Recognizing an acidic surface of the endoribonuclease YbeY

This site on the endoribonuclease YbeY poses a problem of mixed chemistry. Carboxylates on its strands and loops lie beside aromatic and aliphatic side chains, so a binder must cover nonpolar surface while compensating any charge it takes out of water. The candidate is a helical minibinder of 81 residues. All structures and outcomes described here are computed, and none is measured.

Target sequence: MSFFIEKEVECNFNFDYEKVAEAVVSASLEHENFPYEAEVNLTLTDNEGIHAINKEYRQIDRPTDVLSFPMLSYETPGDFSFLSDENEDDFNPDTGEVMLGDIIISVDKVKEQAVEYGHSEKREFAFLITHSMLHLFGYDHMEADEAAVMEEHQRKILDALGITR

Starting binder: MKEKLEKEIKKYIKLLKKDPDDLNESDRKELLSAIKKIRKILKELEKSDDFSKEEYEYLKKLYRKLRYRYYVLFNKKYIER

Computed backbone of the complex, before any changes:
């Protein structure tokens, strides 16, 4: 696995956020039984930075807490059977890794939502990464049954890390 | 940095500026190839003692811009919470 963290802002968390982020990404890959080594890119920014990304790339003129840019296209969430050596577009030939996509998180939103929901910053940070990783695996929450599936996967991943409410 | 690196950067900037209405499958493959190549360049620079942090950070941001352009123009799948 290659995991990259790009920091656009100073991240004043009271926990080792780089270790937590790497642990969450690794646990998410393990939970899904991802069949290849993967590349994941995380950008840590603030409300202003994520607003600019949302406006420039999605044409939405407001901030959000997290953005997910999946590289892969799925017919079924969590079904990786379409990945093969014959589909070289999905693989980096120099590393042999599958490029999963990008995660962008507002550190401001992590802190705000931790207060609002009564969680630790660690729990909120880990939750947003877990949530985004499931989007990179093709899960969504547009319908109630889809949301319930995602919530159960999120709970299992966070429980495996000992990161609970 | 090296003259070879400068040529690659100019190529990447050109890919970032091309009119979206003029893009085709060849452009998609070229952009995807550029994404993979700049990743290799960044890995090589991490092993070298003769690079500046400013140049490395510039290339990392360029790598991100290439990925984002690919997502928006060819993948067209982006999700907020």
């Amino acid at each position: 696995m290659s995991f990259f963290i790009e920091k656009e802002v100073e991240c004043n968390f009271n926990f080792d956020y780089e270790k937590v982020a790497e642990a969450v990404v690794s646990a998410s890959l393990e939970h899904e039984n991802f069949p290849y080594e993967a590349e994941v890119n995380l950008t840590l920014t603030d409300n202003e930075g994520i607003h600019a990304i949302n406006k420039e790339y999605r044409q939405i003129d407001r901030p959000t807490d997290v953005l997910s840019f999946p590289m892969l296209s799925y017919e079924t969430p969590g079904d990786f059977s379409f990945l093969s050596d014959e589909n070289e577009d999905d693989f980096n030939p120099d590393t042999g890794e599958v490029m999963l996509g990008d995660i962008i998180i507002s550190v401001d939103k992590v802190k705000e939502q931790a207060v609002e929901y009564g969680h630790s910053e660690k729990r909120e940070f880990a939750f947003l990464i877990t949530h985004s990783m499931l989007h990179l695996f093709g899960y969504d929450h547009m319908e109630a049954d889809e949301a319930a599936v995602m919530e159960e996967h999120q709970r299992k991943i966070l429980d495996a890390l000992g990161i609970t409410r | 940095m090296k003259e070879k690196l400068e040529k690659e950067i100019k190529k990447y900037i050109k890919l970032l500026k091309k009119d979206p209405d003029d893009l085709n499958e060849s452009d998609r493959k070229e952009l995807l190839s550029a994404i993979k190549k700049i990743r290799k360049i960044l890995k090589e620079l991490e092993k070298s003692d003769d690079f500046s942090k400013e140049e490395y950070e510039y290339l990392k941001k360029l790598y991100r811009k290439l990925r984002y352009r690919y997502y928006v123009l060819f993948n067209k799948k982006y999700i907020e919470r």

Binder helix 2 lies along the target loop around Asp89 to Asp94. Helix 3 crosses the target's strands near Phe69 and Asp102. Mutations always refer to the binder, and each variant is compared with the baseline, the best design so far.

1. The Leu32→Tyr, Arg67→Thr variant is predicted to bind far worse. Position 32, in helix 2, exchanges contact with target Asp89 for Met71 and Asp90. In helix 3, Arg67 lies against target Asn41 and forms a salt bridge with Asp102, whereas the short, neutral threonine finds no stable partner. The missing ion pair plausibly contributes.

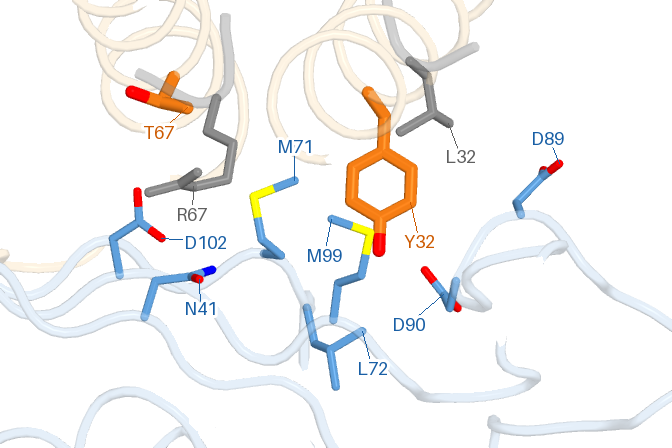
Leu32→Tyr and Arg67→Thr near target Met71, Asp89 and Asp102, with old side chains gray, new ones orange and target residues blue. In every panel, a dashed line is a polar contact in that particular model; the text counts only contacts that most of the models share.

2. For Leu32→Arg with Lys36→Ile, the computed verdict is unfavorable. Arg32 gains a salt bridge to target Asp90 and a hydrogen bond to the Asp89 backbone. One turn along, Lys36 bonds to the target backbone at Glu88, Asp89 and Phe91, while isoleucine only rests on Pro93 and Met99. The new bonds may not repay those lost.

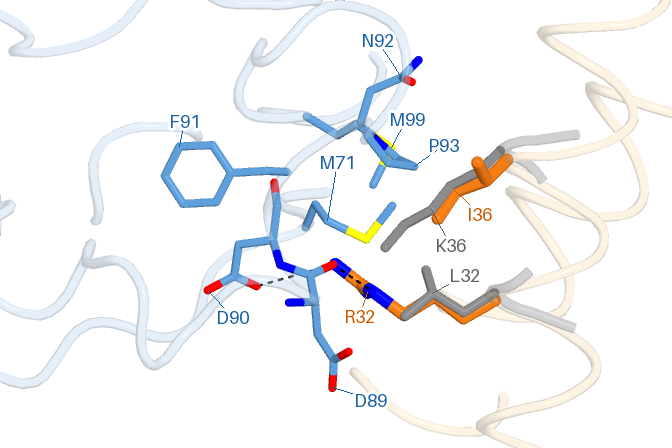
Lys36→Ile and Leu32→Arg beside target Asp89, Asp90, Pro93 and Met99.

3. Arg69→Lys with Tyr71→Arg is modelled as a strongly affinity-reducing change. Position 69 has little contact in either form. Tyr71, in helix 3, covers target Phe69, Met71 and Gly101 and hydrogen-bonds to Asp102. Arginine reaches the same residues and pairs with Asp102, but a flexible, charged chain may cover this partly nonpolar patch less well than a ring.

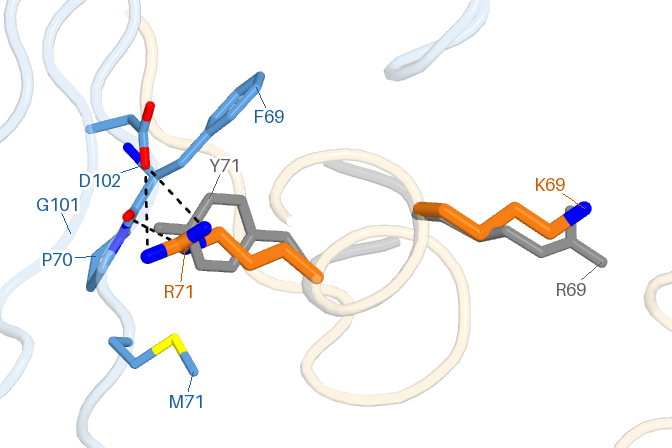
Tyr71→Arg and Arg69→Lys with target Phe69, Met71 and Asp102.

4. Predicted affinity after Tyr71→Arg and Glu80→Lys is greatly reduced. This time Arg71 touches only target Pro70 and Met71. Near the binder's end, Glu80 pairs with target Arg58 and Arg62, whereas lysine turns to His135 and Asp140. Neighboring Asn75 also loses its bond to the target backbone, suggesting a wider disturbance of helix 3.

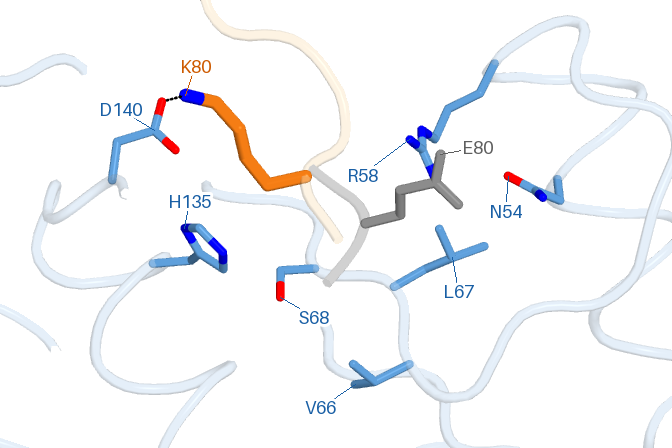
Glu80→Lys with target Arg58, Ser68, His135 and Asp140.

5. The Ile35→Tyr, Tyr63→Arg variant is expected to bind far worse. In the baseline, Ile35 of helix 2 grazes target Met99, and Tyr63 of helix 3 hydrogen-bonds to target Glu39. The variant has no reliable modelled placement, so contacts cannot explain the result.

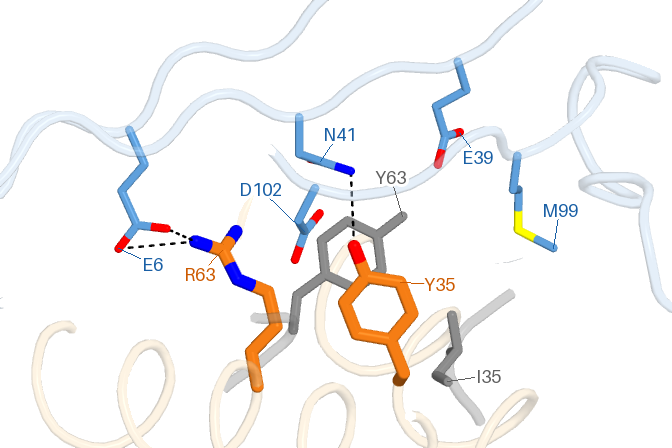
Tyr63→Arg and Ile35→Tyr near target Glu39 and Met99.

6. For Tyr78→Lys with Ile79→Leu, the computed verdict is favorable. At the end of helix 3, position 78 leaves target Arg58 and Phe69 and hydrogen-bonds to Ser73. Position 79 gives up target Ser68 and His135, keeping only a light touch on Pro70. The binder shifts, and Tyr71 leaves target Met71 and Asp102 to lie against Arg58, Phe69 and Pro70. The gain may come from this reseating rather than any single bond. Both mutations enter the baseline.

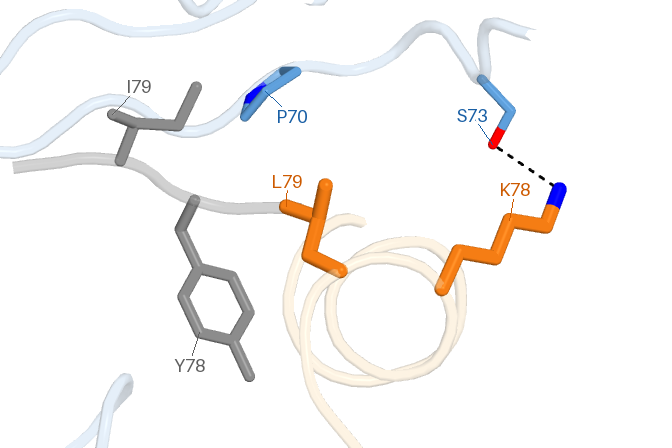
Tyr78→Lys and Ile79→Leu near target Pro70 and Ser73, with the old binder laid onto the new pose.

7. Arg67→Ile with Lys78→Glu is modelled as an affinity-reducing change. Isoleucine touches target Phe69 and Asp102 but cannot form arginine's salt bridge, and Glu78 loses the bond to target Ser73. The binder moves, and placing hydrocarbon against the aspartate is a likely cost.

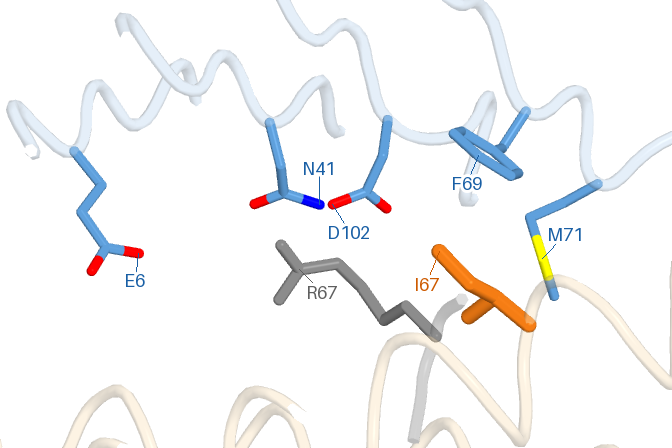
Arg67→Ile with target Asn41, Phe69 and Asp102.

8. Predicted affinity after Tyr71→Arg and Lys76→Thr falls sharply. Arg71 keeps target Phe69 and Pro70 and bonds to the Pro70 backbone, but loses Arg58, whose charge it shares. Thr76 drops lysine's contacts with target Arg58 and the Tyr57 backbone, and the pose shifts. Arg71 fares badly with three different companion mutations, which points to a need for the ring.

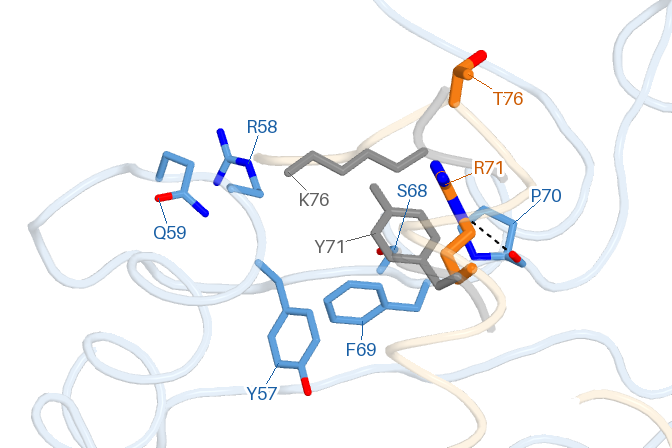
Tyr71→Arg and Lys76→Thr near target Tyr57, Arg58, Phe69 and Pro70.

9. The Arg64→Glu, Arg67→Asp variant is predicted to bind far worse. In the baseline, Arg64 of helix 3 pairs with target Glu6 and Glu8 and hydrogen-bonds to Thr43, while Arg67 pairs with Asp102. The variant cannot be placed with confidence, but repulsion from these carboxylates is a reasonable inference.

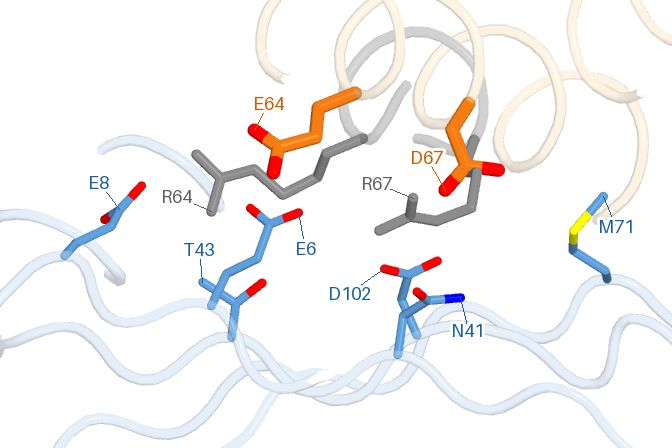
Arg64→Glu and Arg67→Asp near target Glu6, Glu8 and Asp102, with the variant laid onto the earlier design's pose.

10. For Arg67→Lys with Lys76→Arg, the computed verdict is unfavorable. Lys67 preserves the salt bridge to target Asp102 but trades Asn41 for Met71, and Arg76 holds no lasting contact. Both charges are conserved, so shape may matter too: arginine's flat guanidinium offers a broader bonding edge than lysine's amine.

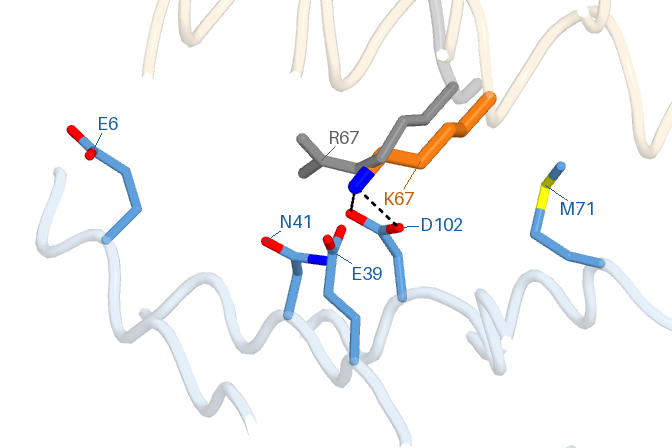
Arg67→Lys with target Asn41, Met71 and Asp102.

11. Lys36→Tyr with Tyr68→Val is modelled as roughly affinity-neutral. Tyr36 keeps one of lysine's backbone bonds, to target Asp89, and lies along Phe91, Asn92 and Pro93. The smaller Val68, in helix 3, retains target Tyr57 and Phe69 but loses Ile53, Asp102 and Ile104, and the pose shifts. A gain may offset a loss, or both may matter little. Neither mutation is carried forward.

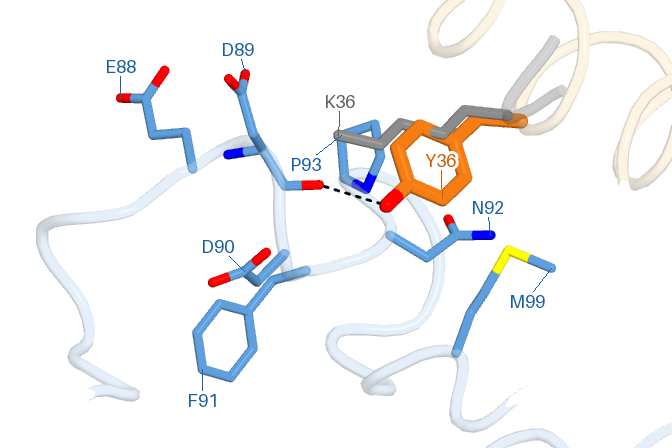
Lys36→Tyr beside target Asp89, Phe91, Asn92 and Pro93.

12. Predicted affinity after Leu32→Met and Asn75→Tyr is reduced. Met32 moves from target Asp89 to Met71 and Met99. In helix 3, the small amide of Asn75 bonds to the target backbone at Pro70 and Met71, whereas tyrosine merely brushes Arg58. Leaving those backbone groups without their partner may be costly.

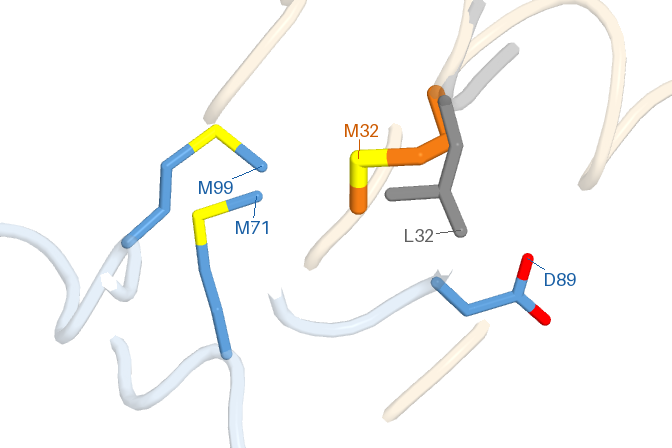
Leu32→Met with target Met71, Asp89 and Met99.

13. The Lys36→Val, Lys40→Asn variant is expected to bind far worse. Val36 still touches target Asn92, Pro93 and Met99 but cannot bond to the loop's backbone. Asn40 replaces a salt bridge to target Asp94 with hydrogen bonds to Asn92 and Asp94. The binder shifts, perhaps because helix 2 loses two positive charges facing an acidic loop.

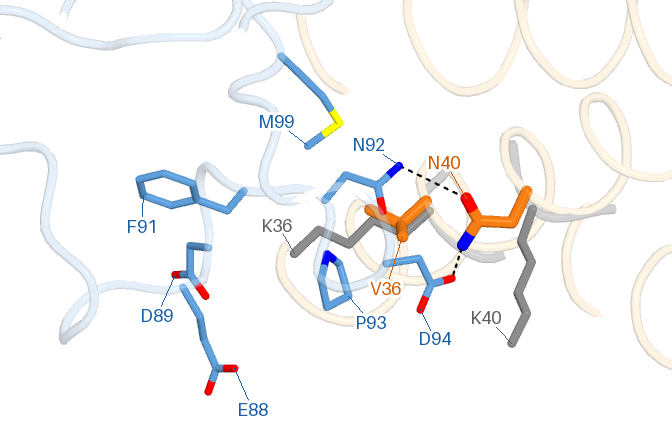
Lys36→Val and Lys40→Asn near target Asn92, Pro93 and Asp94.

14. For Leu32→Val with Lys40→Met, the computed verdict is strongly unfavorable. The shorter valine scarcely reaches target Asp89, and methionine touches Asp94 without balancing its charge. The pose shifts, and binder Arg64 loses its bond to target Thr43. As in the preceding variant, a neutral residue at 40 may be part of the cost.

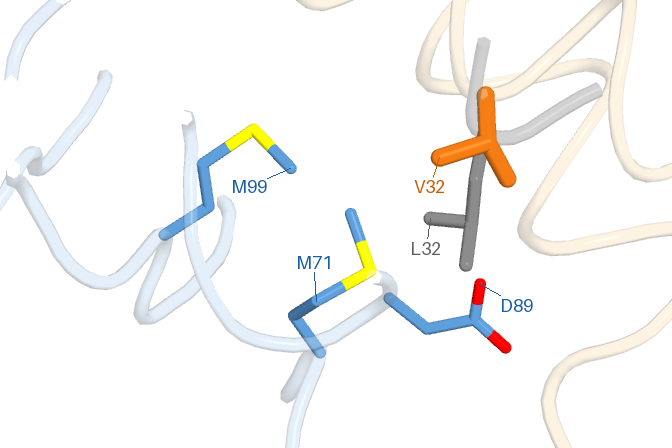
Leu32→Val with target Met71, Asp89 and Met99.

15. Arg64→Glu with Leu79→Glu is modelled as a strongly affinity-reducing change. Glu64 forfeits the salt bridges to target Glu6 and Glu8 and sits close to the like charge of Glu8. Glu79 moves from target Pro70 to Arg58 as the binder shifts. Binder Lys60 picks up Glu6, apparently without making up for the reversal.

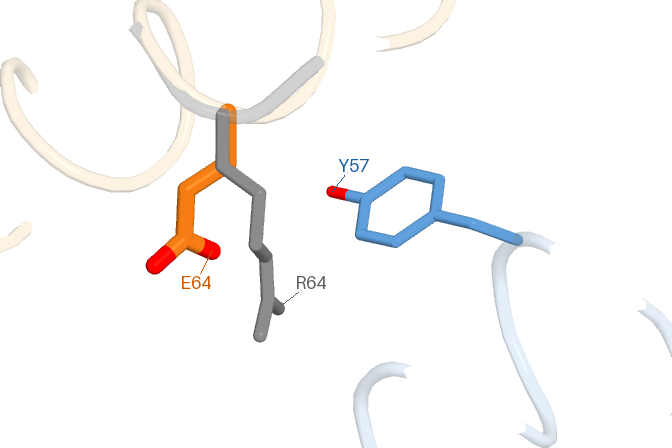
Arg64→Glu and target Tyr57, with the old binder laid onto the new pose.

16. Predicted affinity after Lys36→Tyr and Lys76→Glu is improved. With Tyr68 now intact, Tyr36 bonds to the target Asp89 backbone and spreads over Phe91, Asn92, Pro93 and Met99. Glu76 only skims target Tyr57 and Arg58, but removes a positive charge beside that arginine. Binder Lys43 gains a salt bridge to target Asp94, and Ile35 and Arg67 close onto Met99. Better packing and relieved repulsion are both plausible, and both mutations enter the baseline.

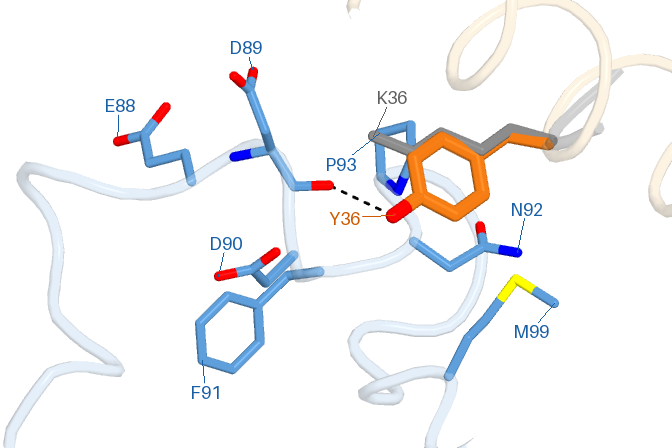
Lys36→Tyr beside target Asp89, Phe91, Pro93 and Met99.

This variant is the best overall, carrying Lys36→Tyr, Lys76→Glu, Tyr78→Lys and Ile79→Leu. Its interface is modelled with confidence, and it is predicted to bind far better than the starting design.

Final binder: MKEKLEKEIKKYIKLLKKDPDDLNESDRKELLSAIYKIRKILKELEKSDDFSKEEYEYLKKLYRKLRYRYYVLFNEKKLER

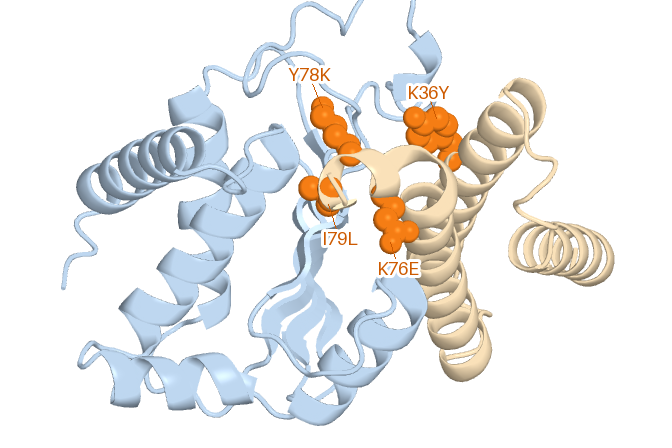
The final complex, with the target pale blue, the binder pale orange and side chains that differ from the start shown as orange spheres.

Because the mutations come in pairs, individual preferences remain inferences. The predictions favor positive side chains facing the target's carboxylates: binder Arg64 at Glu8, Arg67 at Asp102, and lysines 40 and 43 near Asp94. Binder Arg28 and Arg39 add salt bridges that no mutation tests. Between these charges, the predictions favor rings that lie over the surface: binder Tyr71 on target Phe69 and Pro70, Tyr36 along the loop at Phe91 to Pro93, and, less certainly, Tyr68 at Ile53 and Ile104. They also favor keeping Leu32 against target Asp89 and Asn75 bonded to the target backbone, with Glu76, Lys78 and Leu79 toward the end of helix 3.

The choices to avoid, on these predictions, are acids at 64 or 67, neutral residues at 40 or 67, arginine at 71, and aliphatic residues at 36 that cannot hydrogen-bond to the loop.